The target is the ribosome-associated translation inhibitor RaiA from the FCB group, possibly a single domain of it: MKISITARHFSISEETRAYVDNEIKKILKIFDRIISANIILEKIKDYEYETEIIVQAPIKTLTIHEKDEDLIKSVDLAVGKMIRQLKKYKGQFKTKHEKFNDDQ

The starting design is a 64-residue minibinder: SDEEIERLASRLLEALERARDPAVIRRLFRRLRRIAERPDSRVVRELFYRAFRIYQRAVERRAQ

Structure prediction before any mutation:
């Protein structure tokens, strides 16, 4: 499993990197079949930050974008949305598996 | 109490907004972060986001 955190066009503190790393781990706990998670932080301009999260799953790539005037809030919003998307994906995966294993 | 925590967080944020010394900024930010980790208060969380913004901008200025 591969995790990457990239900051484009600006520097992030050690504290920010640690915060983001901890939030990503919440994503990984949702579904054990995740192949990779890439988090891209970008400063568009003063008071405008974007967090992009790209998750590679077995048959699907999940991508989330969130913007906010606060960098860390954009991270929290993106992680929350990705968790919701992954739970939906996992549920679809489980439903397909249940139909396949149905004795009837 | 939640009210005491919110008052402390607000005071730290006001001090952080005025601070110019990077060491003072980092120290004030770290205190705010510890406060925000304990309570699940929306008010404290919003103050934490503002504090993080100030700190991140200070880091950006130093790197630029």
């Amino acid at each position: 499993m591969k995790i990457s955190i990239t900051a484009r066009h600006f520097s992030i503190s050690e504290e920010t990197r640690a915060y983001v790393d901890n939030e990503i781990k919440k994503i990984l706990k949702i579904f054990d079949r995740i192949i990779s998670a890439n988090i891209i932080l970008e400063k568009i301009k003063d008071y405008e930050y974007e967090t992009e999260i790209i998750v590679q799953a077995p048959i699907k790539t999940l991508t989330i974008h969130e913007k906010d005037e606060d960098l860390i809030k954009s991270v929290d919003l993106a992680v929350g949305k990705m968790i919701r998307q992954l739970k939906k994906y996992k549920g679809q995966f489980k439903t397909k598996h249940e139909k396949f294993n149905d004795d009837q | 109490s939640d009210e005491e925590i919110e008052r402390l967080a607000s005071r730290l944020l006001e001090a952080l907004e005025r601070a110019r010394d990077p060491a003072v900024i980092r120290r004030l930010f770290r205190r705010l972060r510890r406060i925000a980790e304990r309570p699940d208060s929306r008010v404290v969380r919003e103050l934490f986001y503002r504090a993080f913004r100030i700190y991140q901008r200070a880091v950006e200025r130093r790197a630029q």

The site spans the target's helical residues E15, T16, Y19, I72, K73 and D76, loop residues including F10 to S13, D46, Y47, E69 and D70, and strand residues K43 and Y49. The binder meets it mainly with helix 3, while helix 2 reaches the target's E15. All structures and binding outcomes here come from computed models, not measurements.

Each step mutates the binder and is compared with the baseline, the best design so far. Both chains have a Y49, so watch whose is meant.

## Step 1: E37I and Y49W

Would E37I with Y49W be a gain or a loss for binding? A predicted loss. E37, in helix 2, has no steady target contact, but the binder's Y49, in helix 3, packs against the target's D70, I72, K73 and D76 and hydrogen-bonds to D76. Tryptophan is bulkier and lacks the hydroxyl, so it may fit poorly, though the variant cannot be placed reliably enough to tell.

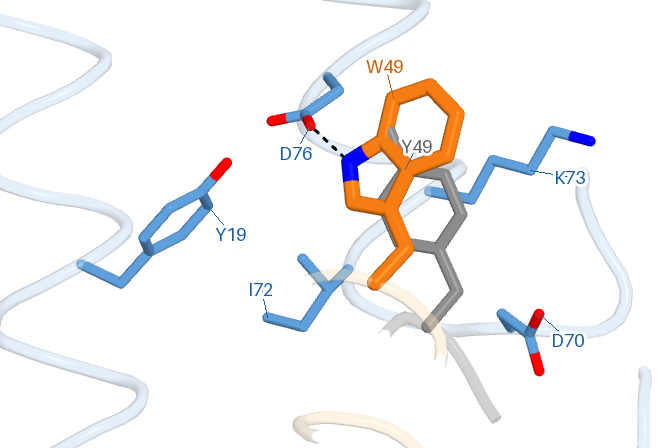
Y49W, with the old side chain gray, the new one orange, and the target's Y19, D70, I72, K73 and D76 blue. These views use one predicted model apiece and draw its polar contacts as dashes; the text counts only contacts that most of the models share.

## Step 2: R50L and F52Y

Could R50L with F52Y cost the binder some grip? No, the predicted grip holds about steady. Position 50 makes no lasting contact either way, and tyrosine at 52 lies against the target's T16, Y19 and I72 just as phenylalanine does. Elsewhere, the binder's E46 loses its salt bridge to the target's K73, and V59 leaves the target's S13.

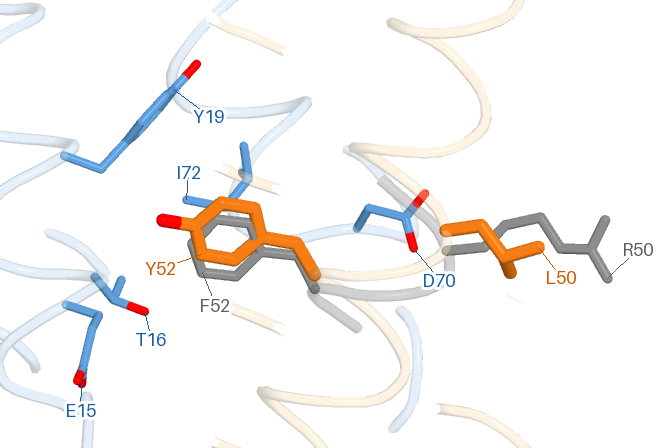
F52Y and R50L with the target's E15, T16, Y19, D70 and I72.

## Step 3: Y49R and R53Y

What's the verdict on Y49R with R53Y? Strongly unfavorable: much weaker predicted binding. The binder's R53 normally rests on the target's Y47 and forms salt bridges with its E69 and D70. Swapping ring and charge between positions 49 and 53 plausibly spoils both patches, but no dependable pose emerges to confirm it.

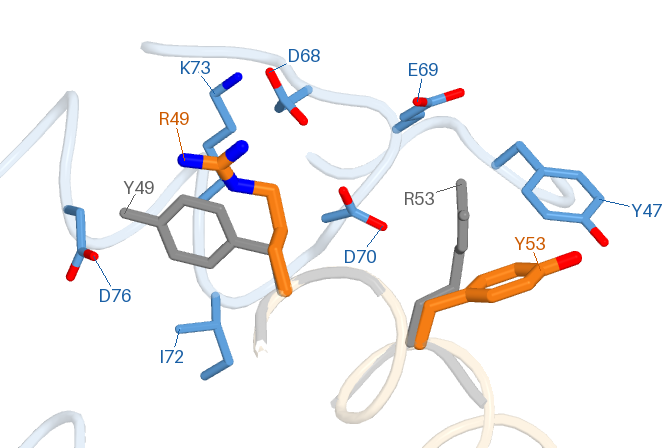
Y49R and R53Y, overlaid on the baseline pose, with the target's Y47, E69, D70, I72, K73 and D76.

## Step 4: S41N and Y49R

Would S41N with Y49R help or hurt the interaction? It is predicted to hurt badly, and the pose is again uncertain. The binder's S41 sits in a loop without steady target contact, so suspicion falls on Y49R, which replaces a packed ring with a positive charge near the target's K73. An effect on the loop remains possible.

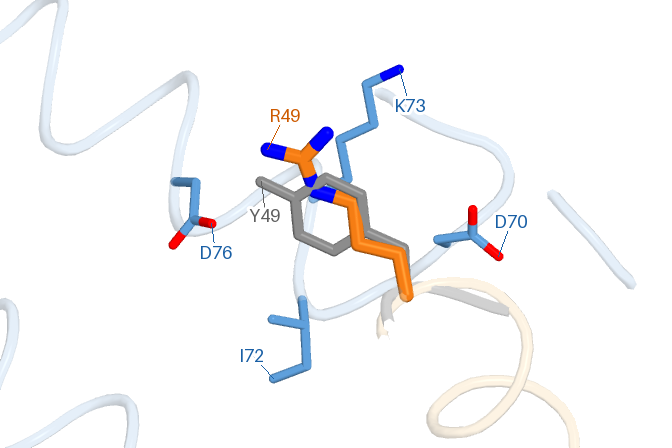
Y49R, overlaid on the baseline pose, with the target's D70, I72, K73 and D76.

## Step 5: E46V and R53F

Is E46V with R53F a gain or a loss? A computed loss, with no reliable pose. Both helix 3 positions turn hydrophobic, so neither can keep its salt bridges, from 46 to the target's K73 and from 53 to its E69 and D70. A bare ring probably suits that acidic pair poorly.

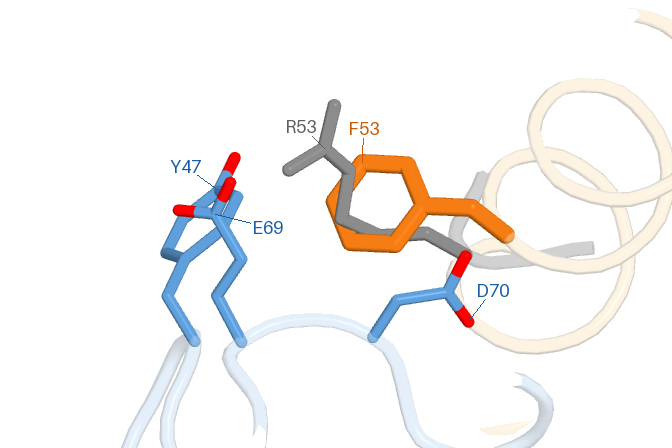
R53F with the target's Y47, E69 and D70.

## Step 6: Y49K and Q56F

Could Y49K with Q56F loosen the grip? No, the modelled grip is much as before, although the binder shifts. K49 forms a salt bridge with the target's E23 and touches its Y19 and D76, but nears its like-charged K26. F56 gives up glutamine's hydrogen bond to the target's S11 backbone and packs on the target's Y49, L71 and I72. New contacts seem to offset lost ones.

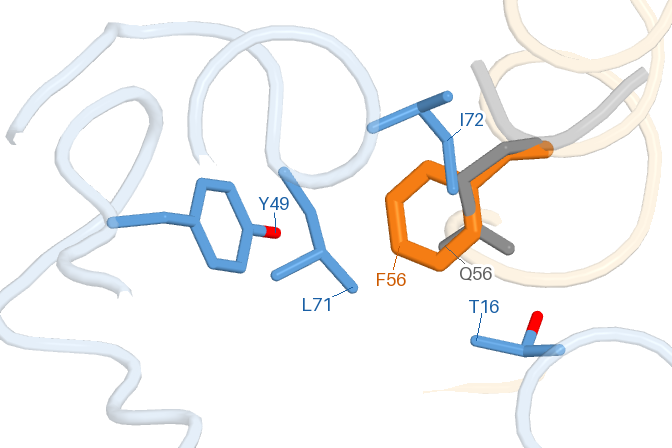
Q56F, with the old binder overlaid on the new pose, beside the target's T16, Y49, L71 and I72.

## Step 7: Q56I and E60N

What's the verdict on Q56I with E60N? Very unfavorable: far weaker predicted binding, and no trustworthy pose. The binder's Q56 nestles against the target's F10, I12 and L71, while E60 pairs with the target's K43 and hydrogen-bonds to its Y49. Isoleucine cannot bond to S11 as Q56 does, and asparagine is short and uncharged, so this end of helix 3 may lose its hold.

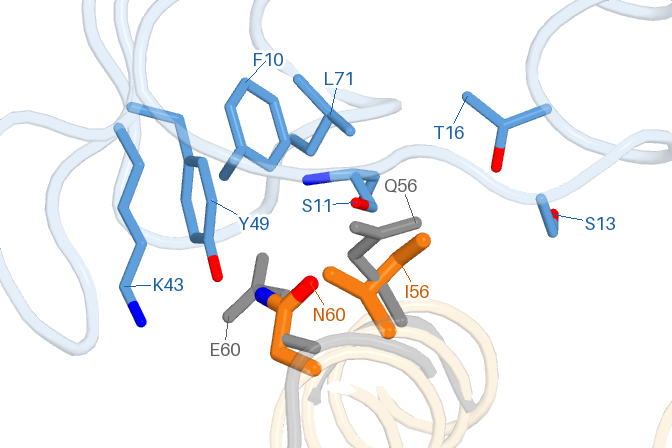
Q56I and E60N, overlaid on the baseline pose, with the target's F10, S11, K43, Y49 and L71.

## Step 8: Y49W and Y55W

Do Y49W and Y55W help or hurt? They hurt severely in the prediction. The binder's Y55 lies against the target's S13 and E15, and its Y49 against I72 and its neighbors. Two larger rings may crowd the interface, though the pose is too uncertain to show it.

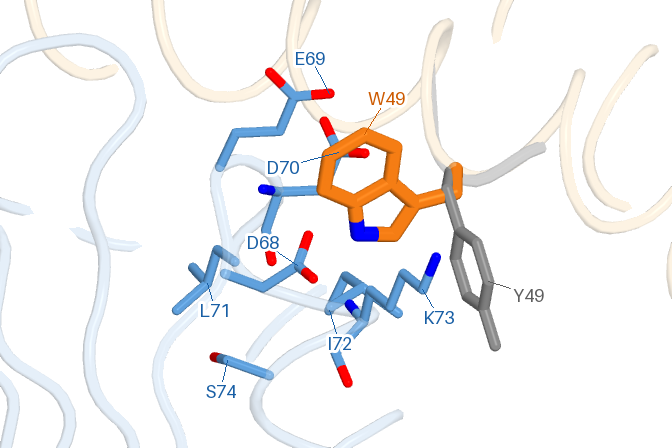
Y49W, overlaid on the baseline pose, with the target's D70, I72, K73 and their neighbors.

## Step 9: E46D and Y55Q

Would E46D with Y55Q be a gain or a loss? Neither one, by prediction. The shorter D46 of the binder no longer reaches the target's K73, and Q55 only grazes its S13 and E15. The binder's R30 and R53 also drop their salt bridges to the target's E15 and E69, while F52 gains contact with E15. The contacts don't explain why so little changes.

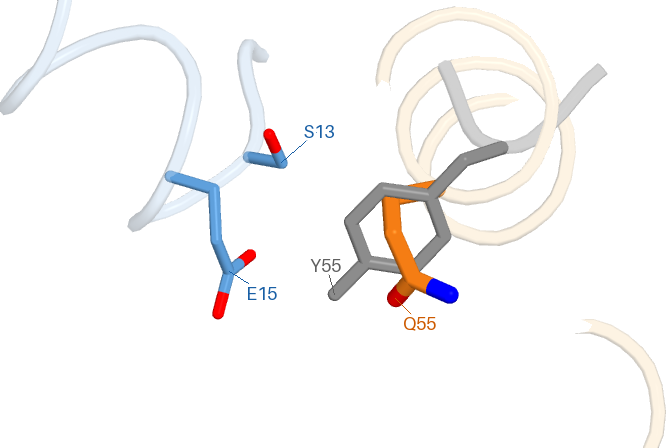
Y55Q with the target's S13 and E15.

## Step 10: F52L and R57L

Could F52L with R57L cost some grip? No, the expected grip stays about level. L52 keeps the target's Y19 and I72 and trades T16 for E15. L57 loses arginine's salt bridge to the target's D46 and hydrogen bond to its Y47. New contacts may compensate: the binder's Y49 reaches the target's Y19, and Q56 bonds to the target's S13 backbone.

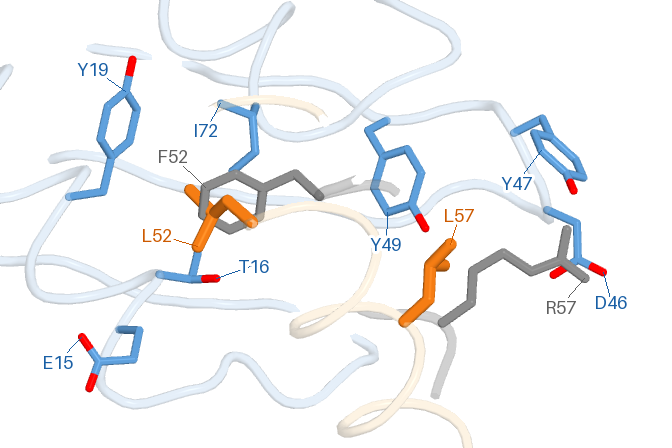
F52L and R57L with the target's E15, T16, Y19, D46, Y47 and I72.

## Step 11: R53P and R57Q

What's the verdict on R53P with R57Q? Unfavorable: weaker predicted binding, without a settled pose. The binder loses the positive charges facing the target's D46, E69 and D70, and proline may kink helix 3. Since step 10 tolerates losing R57, position 53 is the likelier cause.

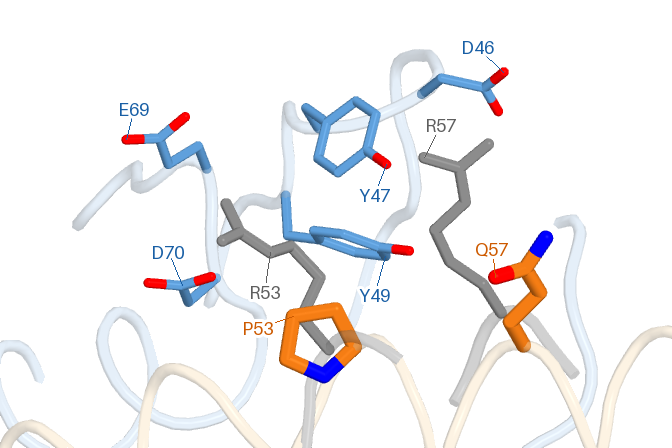
R53P and R57Q with the target's D46, Y47, E69 and D70.

## Step 12: R30K and F52W

Would R30K with F52W help or hurt? It is predicted to help, and this variant becomes the baseline. K30, in helix 2, only brushes the target's E15, where arginine forms a salt bridge. W52 keeps the target's T16, Y19 and I72, adds E15, and hydrogen-bonds to T16. The indole's breadth and NH group may account for the gain, but neither mutation is tested alone.

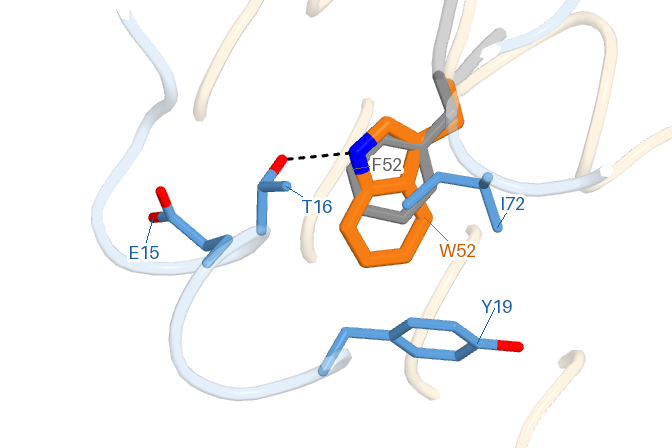
F52W with the target's E15, T16, Y19 and I72.

## Step 13: L32N and W52G

Is L32N with W52G a gain or a loss? A large predicted loss, with no credible pose. Glycine removes the side chain that covers the target's E15, T16, Y19 and I72. L32 has no steady target contact, but a polar replacement could unsettle helix 2's packing within the binder. This pair alone cannot assign the blame.

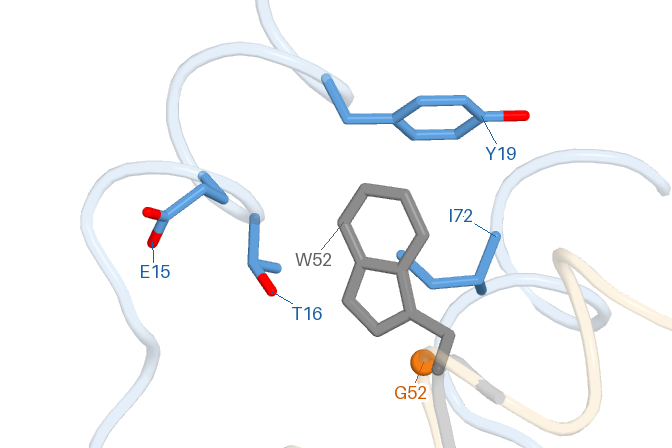
W52G, overlaid on the baseline pose, with the target's E15, T16, Y19 and I72.

## Step 14: R53K and R57E

Could R53K with R57E weaken the grip? Yes, the predicted grip loosens sharply, and the pose becomes uncertain. Both of the binder's arginines rest on the target's Y47. Lysine keeps the charge but lacks the flat, branched tip that can span the target's E69 and D70, and E57 may be repelled by the target's D46.

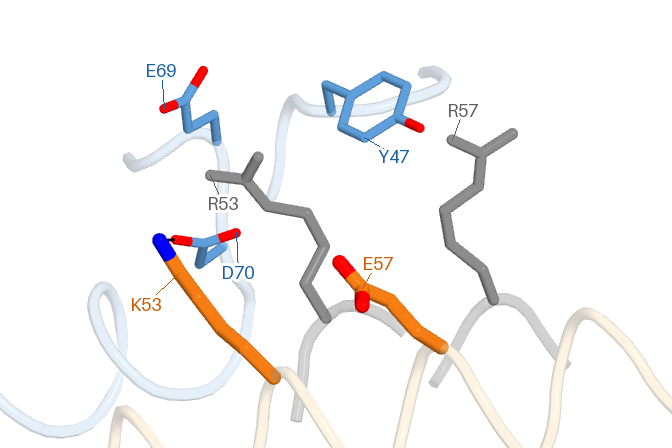
R53K and R57E with the target's Y47, E69 and D70.

## Step 15: E46Y and E60D

What's the verdict on E46Y with E60D? Unfavorable: weaker computed binding. The binder's E46 only skims the target's K73 in this baseline, so Y46 has little to lose. D60, however, loses the salt bridge to the target's K43, the hydrogen bond to its Y49 and the packing on its F10, merely grazing S11. Reach seems to matter as well as charge.

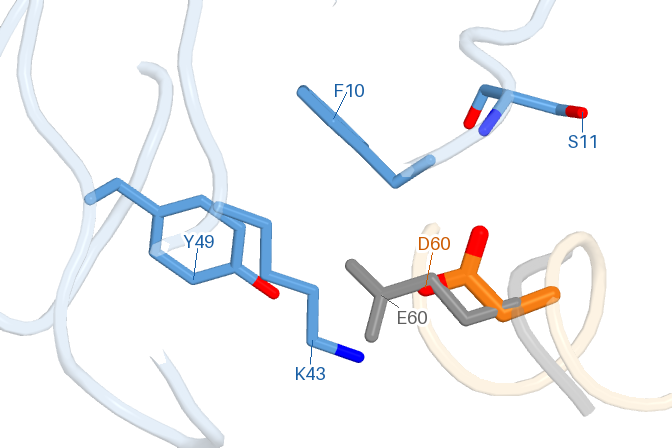
E60D with the target's F10, S11, K43 and Y49.

## Step 16: A23G and W52G

Would A23G with W52G help or hurt? It is predicted to help greatly, and both mutations carry forward. Position 23, in helix 2, has no steady target contact before or after, and G52 scarcely meets the target's I72. Yet the binder's R26 and K30 now pack on the target's E15, and R33 hydrogen-bonds to that residue's backbone, while E60 loses some packing.

Removing the ring may let helix 2 settle closer, perhaps aided by G23. W52G also appears in step 13, so its partner matters, and L32N becomes the likelier culprit there.

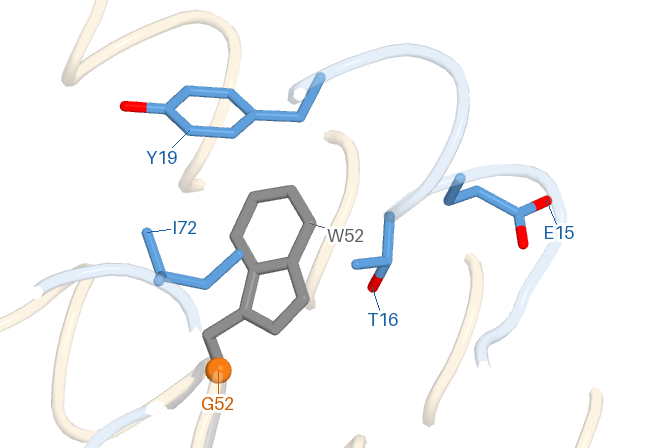
W52G with the target's E15, T16, Y19 and I72.

## Step 17: R31E and F48L

Is R31E with F48L a gain or a loss? A large predicted loss, leaving no reliable pose. The binder's F48 packs on the target's Y19 and I72, which leucine may cover too thinly now that position 52 is bare. R31 has no steady target contact, but reversing its charge could also contribute.

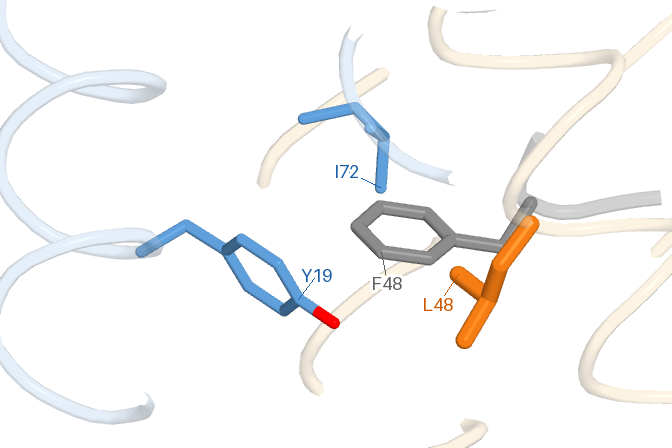
F48L, overlaid on the baseline pose, with the target's Y19 and I72.

## What the target wants

The best design comes from step 16 and differs from the start by A23G, R30K and F52G: SDEEIERLASRLLEALERARDPGVIRRLFKRLRRIAERPDSRVVRELFYRAGRIYQRAVERRAQ

Its modelled interface is confident, and its predicted binding is far better than the start's.

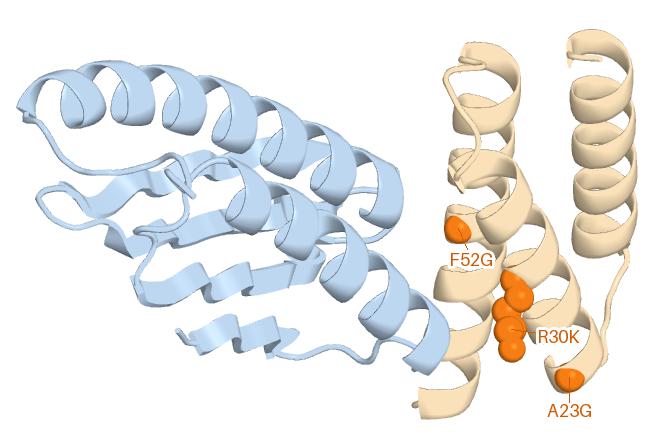
The final complex, with the target pale blue, the binder pale orange, and the side chains that differ from the start as orange spheres.

Because mutations come in pairs, lessons about single positions are inferences. The predictions favor aromatic residues at binder positions 48 and 49: phenylalanine against the target's Y19 and I72, and tyrosine bonding to its D76. They favor arginine at 53 for the target's E69 and D70, glutamine at 56 for its S11 backbone, and a full-length glutamate at 60 for its K43 and Y49. Long, basic side chains at 26, 30 and 33 gather around the target's E15.

Positions 46, 55 and 57 tolerate some changes. Position 52 accepts several sizes and does best as glycine alongside G23, so filling space is not always rewarded. The predictions argue against tryptophan or arginine at 49, replacing R53, shortening E60, an acid at 57, and a polar residue in place of L32.